Scientist: The target is bacterial small ribosomal subunit protein bS16: MAVKIRLKRIGRRHQPSYRIVVVEEAKPRGGAVVEDLGFFNPLEDRLEVDKARALEWLLRGAKPSETARSLLSRLGVMEEWHKTRTRSAGPKVQGSQVQEGSQNR

The starting binder is: PSEEELVEKYAKEFDEILKEAAKKAKDPKIADAFRYSIELVEKYGKTPKMLINIIYLAMSDADAAGKPNLTKEMKKLVKALEKVEAL

Colleague: All structures and effects on binding here are computed predictions, not measurements.

Scientist: Binder Y36 rests against target R13 and hydrogen-bonds to its backbone. How would you characterise Y36->V?

Colleague: Predicted binding improves, making this the current lead. Valine loses the hydrogen bond but touches both target R13 and H14, so it may fit this loop more comfortably in the present design.

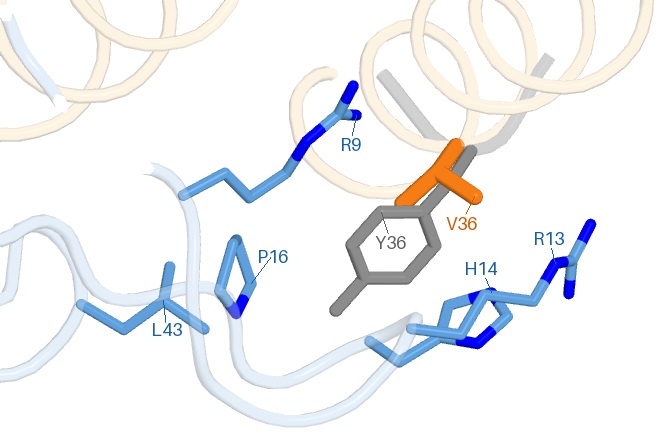
Y36->V, with the old side chain gray, the new one orange, and target R9, R13, H14, P16 and L43 blue. Here and below, any dashes link polar atoms that lie close in one sampled model; the text goes by what most predictions agree on, which may be fewer bonds.

Scientist: Binder N53 touches target F40 and P42, hydrogen-bonding to D45, R74 and the P42 backbone. Would N53->A make the binder better?

Colleague: Probably not; it looks worse. Alanine keeps only the P42 packing. Losing those hydrogen bonds seems costly in this background, although binder K75 gains one to target S70.

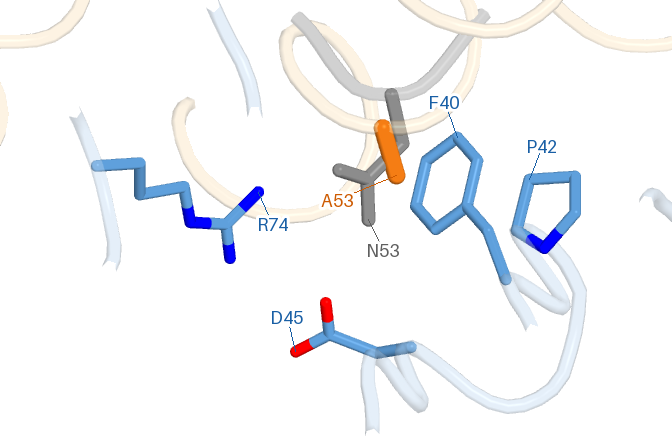
N53->A beside target F40, P42, D45 and R74.

Scientist: Binder V36 touches target R13 and H14, while binder G45 has no steady contact. Do V36->Y and G45->A disrupt association?

Colleague: Yes, predicted association weakens. Tyrosine touches target H14 and hydrogen-bonds to its backbone, but leaves R13. Either that shift or losing a flexible loop glycine could be responsible.

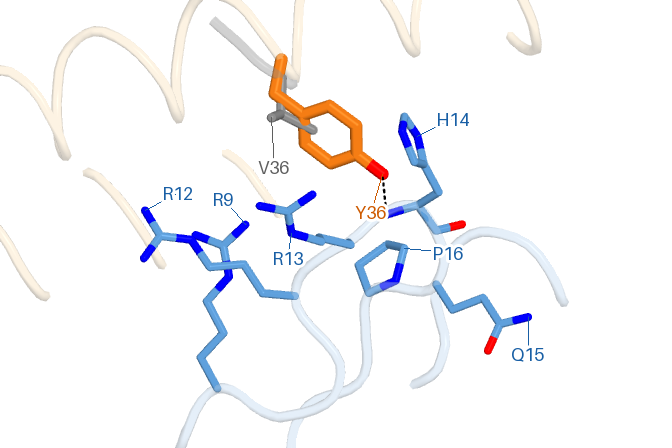
V36->Y beside target R9, R12, R13, H14, Q15 and P16.

Scientist: In helix 3, binder Y56 meets target F40, S70, L71 and R74, and binder S60 meets target L7, Y18 and T67. Should Y56->I with S60->A be avoided?

Colleague: No, the pair boosts predicted binding and is kept. Isoleucine retains target F40 and L71, while alanine adds packing against T67. A methyl group may suit that partly nonpolar patch, but neither mutation is isolated.

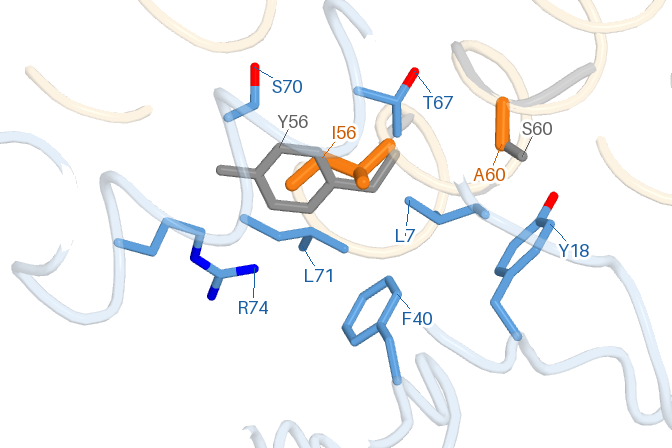
Y56->I and S60->A among target L7, Y18, F40, T67 and L71.

Scientist: Binder A33 grazes target R9, binder I56 touches target F40 and L71, and binder G66 has no steady partner. Is the mutant with A33->Y, I56->Y and G66->E worse than the current lead?

Colleague: No, it is predicted to be better, and takes over. Y33 lies against target R9 and Y56 regains target R74, though binder L40 loses target L43. Aromatic rings against arginines plausibly help.

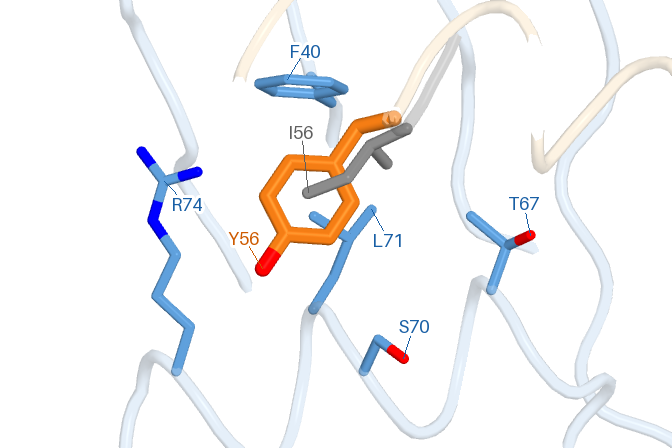
I56->Y beside target F40, T67, S70, L71 and R74.

Scientist: Binder Y44 touches target L43, binder Y56 target F40, L71 and R74, and binder T71 target E66. What comes of Y44->I, Y56->F and T71->H?

Colleague: Impaired binding is predicted. F56 keeps the ring's contacts and H71 hydrogen-bonds to target T67, but I44 hardly reaches target L43. Binder N53 also loses target F40, and binder K75 loses target S70. These losses may outweigh the gains.

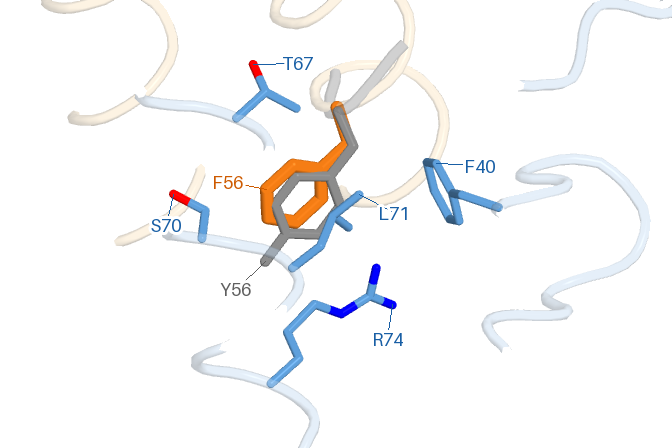
Y56->F beside target F40, T67, S70, L71 and R74.

Scientist: Binder V36 still touches target R13 and H14, binder N53 bonds to target P42, D45 and R74, and binder A64 has no steady contact. Would V36->Y, N53->A and A64->S make the binder better?

Colleague: Probably, yes, and all three carry forward. Y36 keeps both loop contacts, and A53 only brushes target P42. S64 hydrogen-bonds to the target's R9 backbone and, through its own backbone, to target R6. This attachment to the strand may offset N53->A, which hurt alone, though the credit belongs to the combination.

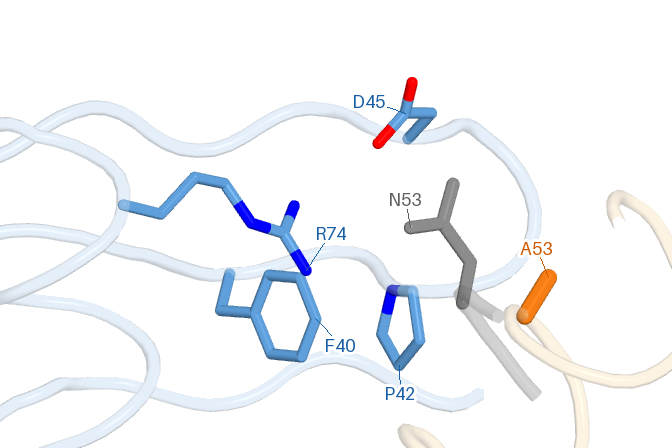
N53->A near target F40, P42, D45 and R74.

Scientist: Binder I30 and E42 lack steady contacts, and binder A65 grazes target R6. Do I30->F, E42->P and A65->S disrupt association?

Colleague: Yes, severely, in the prediction. None of the new residues engages the target, binder D32 loses its salt bridge to target R13, and binder E66 stops packing against target R6. Proline may distort helix 2.

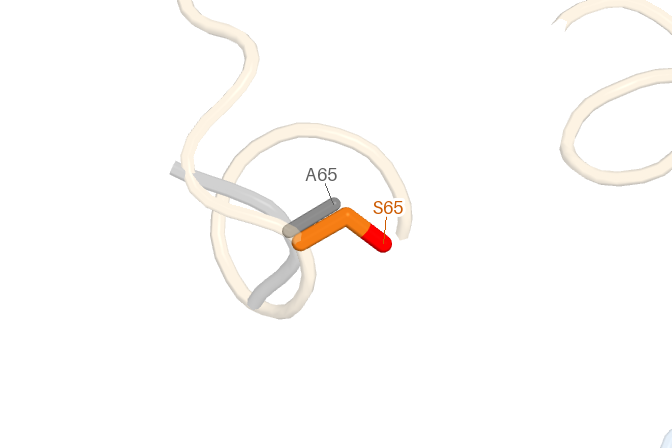
A65->S, with no target residue close enough to draw.

Scientist: Binder L6, A21, P48 and M74 make no steady target contacts. Should the set L6->K, A21->L, P48->R and M74->N be avoided?

Colleague: No, predicted binding rises, and this becomes the current lead. Only N74, in helix 4, reaches the target, hydrogen-bonding to T67. Binder S64 gains a bond to the target's L7 backbone, while binder Y56 and T71 lose some packing. The new bonds may help, as might changes within the binder's fold.

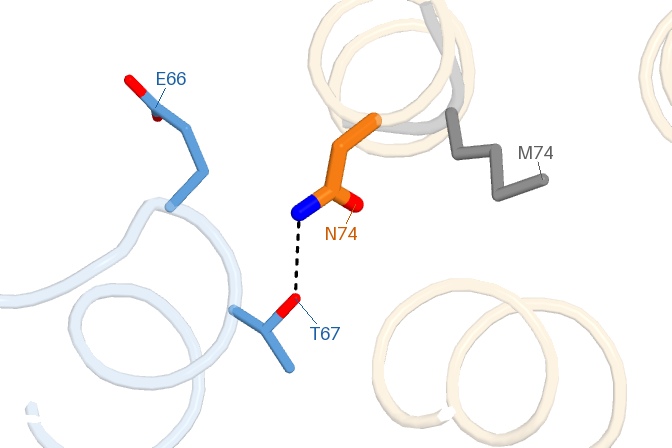
M74->N near target E66 and T67, with the old binder laid onto the new pose.

Scientist: Binder Y36 touches target R13 and H14, and binder S64 bonds to target R6, L7 and R9. Is the mutant with Y36->E and S64->Q worse than the current lead?

Colleague: Yes, it is predicted to be far worse. E36 forms a salt bridge with target R9, but binder D32 and Y33 lose target R13. Q64 adds packing against target K8 and R9 but drops the R6 bond. Loosening the hold on R13 and R6 may explain it.

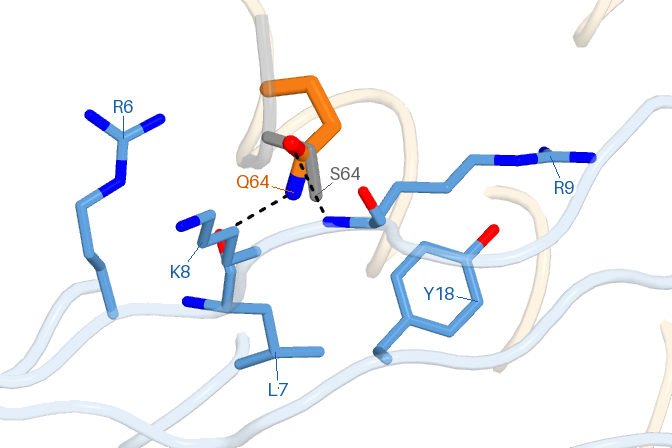
S64->Q beside target R6, L7, K8, R9 and Y18.

Scientist: Binder Y56 touches target F40, L71 and R74. Binder E66, N74 and K75 meet target R6, T67 and E66, respectively. How would you characterise Y56->T, E66->Q, N74->G and K75->R?

Colleague: Predicted binding is greatly impaired. The mutant cannot be placed reliably, so its contacts are unknown. Removing an aromatic ring, a salt bridge and a hydrogen bond together probably costs too much.

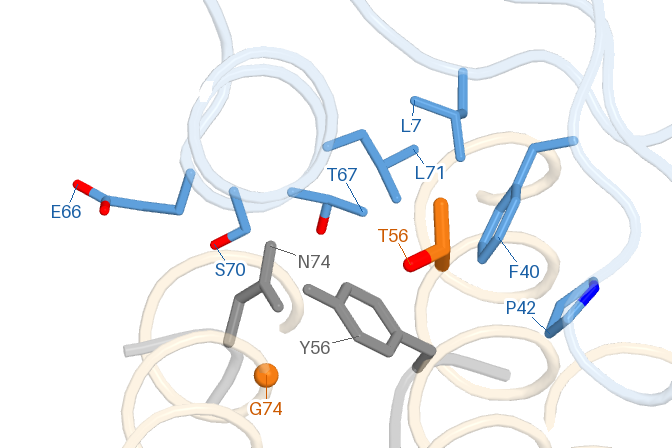
Y56->T and N74->G laid onto the earlier pose, near target F40, E66, T67 and L71.

Scientist: Binder A53 grazes target P42 and L43, binder M59 touches target T67, and binder A65 grazes target R6. Binder D63 hydrogen-bonds to target R6, L7 and S65. Would A53->N, M59->S, D63->I and A65->D improve things?

Colleague: Probably not; it looks far worse, with no trustworthy arrangement of the complex. Isoleucine cannot make aspartate's side-chain hydrogen bonds, which is one possible cause among several.

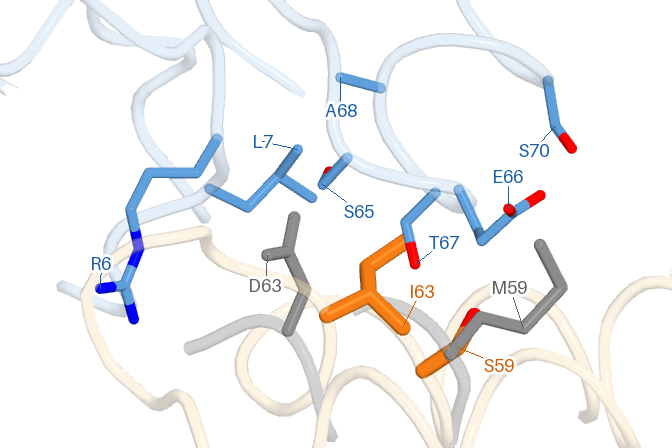
D63->I and M59->S laid onto the earlier pose, near target R6, L7, S65 and T67.

Scientist: Binder D61 forms a salt bridge with target R9 and a hydrogen bond with target Y18. Does D61->Q disrupt association?

Colleague: Yes, modelled association weakens. Glutamine hydrogen-bonds to both, but the salt bridge goes, and binder S64 loses its bonds to the target's L7 and R9 backbone. The short, charged aspartate probably helps seat helix 3 against the strand.

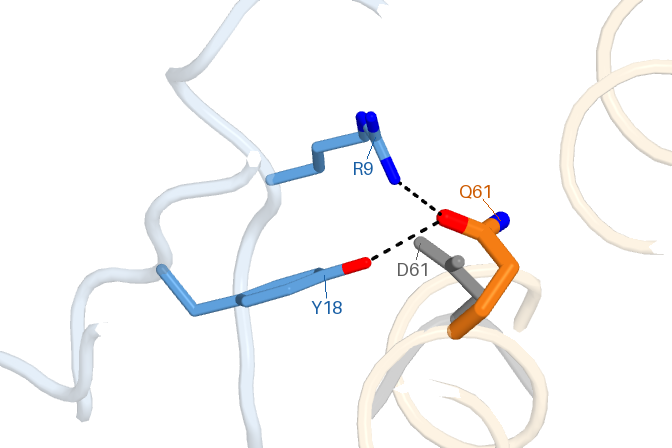
D61->Q beside target R9 and Y18.

Scientist: Binder E4 has no steady contact, binder Y33 touches target R9 and R13, and binder Y56 touches target F40, L71 and R74. Should E4->K, Y33->E and Y56->W together be avoided?

Colleague: Yes, predicted binding drops sharply. E33 pairs with target R9, and W56 trades target R74 for S70. Binder D32, Y36 and E39 all lose contacts with target R13, suggesting again that a new bridge to R9 cannot replace them.

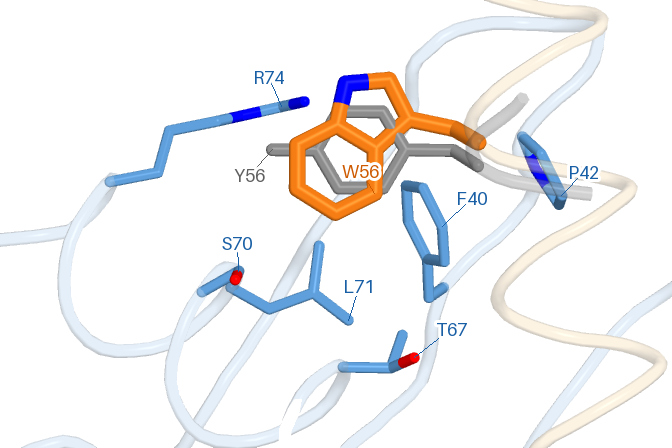
Y56->W beside target F40, P42, T67, S70, L71 and R74.

Scientist: With binder Y33 still against target R9 and R13, is the Y33->L mutant worse than the current lead?

Colleague: No, it is predicted to be about equivalent, so tyrosine stays. Leucine touches only target R9, suggesting that nonpolar bulk there is enough without a ring.

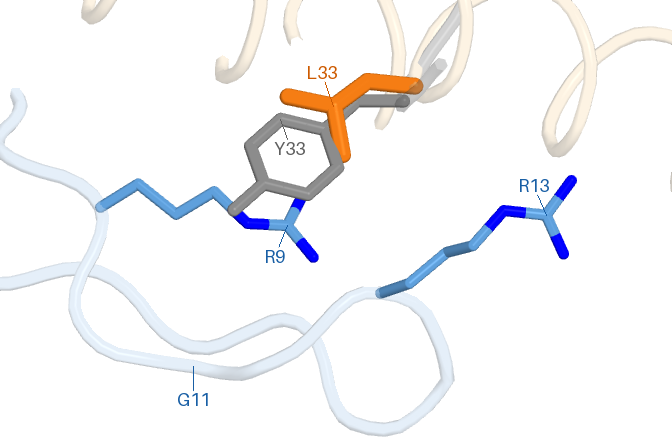
Y33->L beside target R9, G11 and R13.

Scientist: Binder D63 and S64 hydrogen-bond along the target's strand from R6 to R9, and binder E66 pairs with target R6. What comes of D63->V, S64->F and E66->L?

Colleague: Predicted binding is much poorer, and no dependable placement emerges. These hydrophobic side chains presumably cannot replace the polar interactions with the strand.

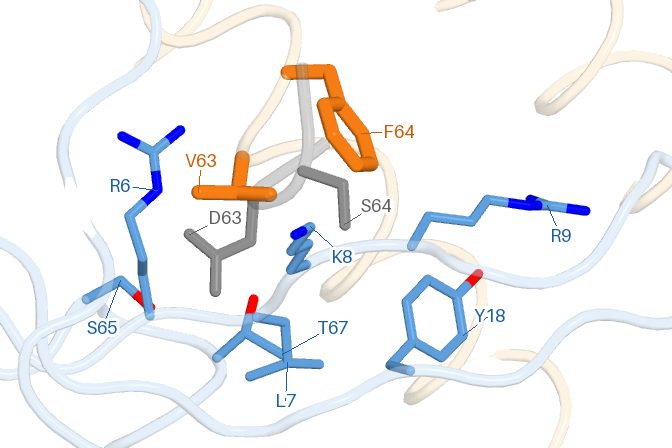
D63->V and S64->F near target R6, L7, K8, R9, Y18, S65 and T67.

Scientist: Which design comes out best?

Colleague: The one carrying L6->K, A21->L, A33->Y, P48->R, N53->A, S60->A, A64->S, G66->E and M74->N. It is predicted to bind far better than the start, with a confidently modelled interface: PSEEEKVEKYAKEFDEILKELAKKAKDPKIADYFRYSIELVEKYGKTRKMLIAIIYLAMADADSAEKPNLTKENKKLVKALEKVEAL

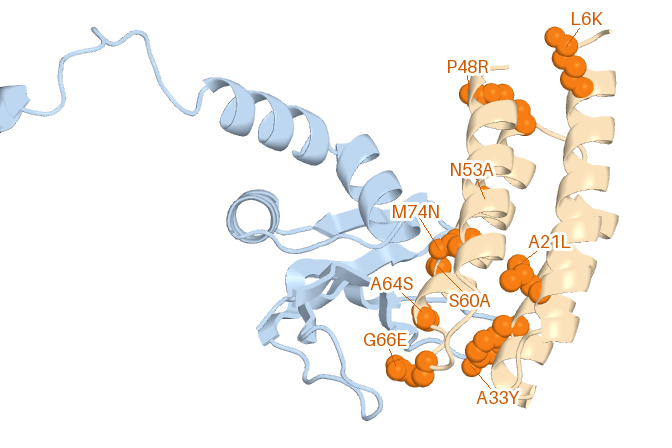
The final complex, with the target pale blue, the binder pale orange, and side chains that differ from the start as orange spheres.

Scientist: What does this target want from a binder?

Colleague: The predictions favor short polar residues and acids along its basic strand: binder D61 against target R9 and Y18, binder D63 and S64 along the backbone, and binder E66 against target R6. Of these, only D61 is tested alone.

They also favor nonpolar packing, with binder Y56 on target F40 and L71, binder L57 and a small A60 by target Y18, and binder L40 on target L43. Isoleucine at binder position 56 also appears in an improved design. Binder D32, Y36 and E39 hold target R13 through charge and packing, binder position 33 accepts tyrosine or leucine, and binder N74 offers target T67 a hydrogen bond.

The predictions disfavor combinations that loosen the hold on target R13, put proline in binder helix 2, or make binder positions 63, 64 and 66 hydrophobic. Binder positions 36 and 53 seem to depend on context, since the same mutations appear in both better and worse designs.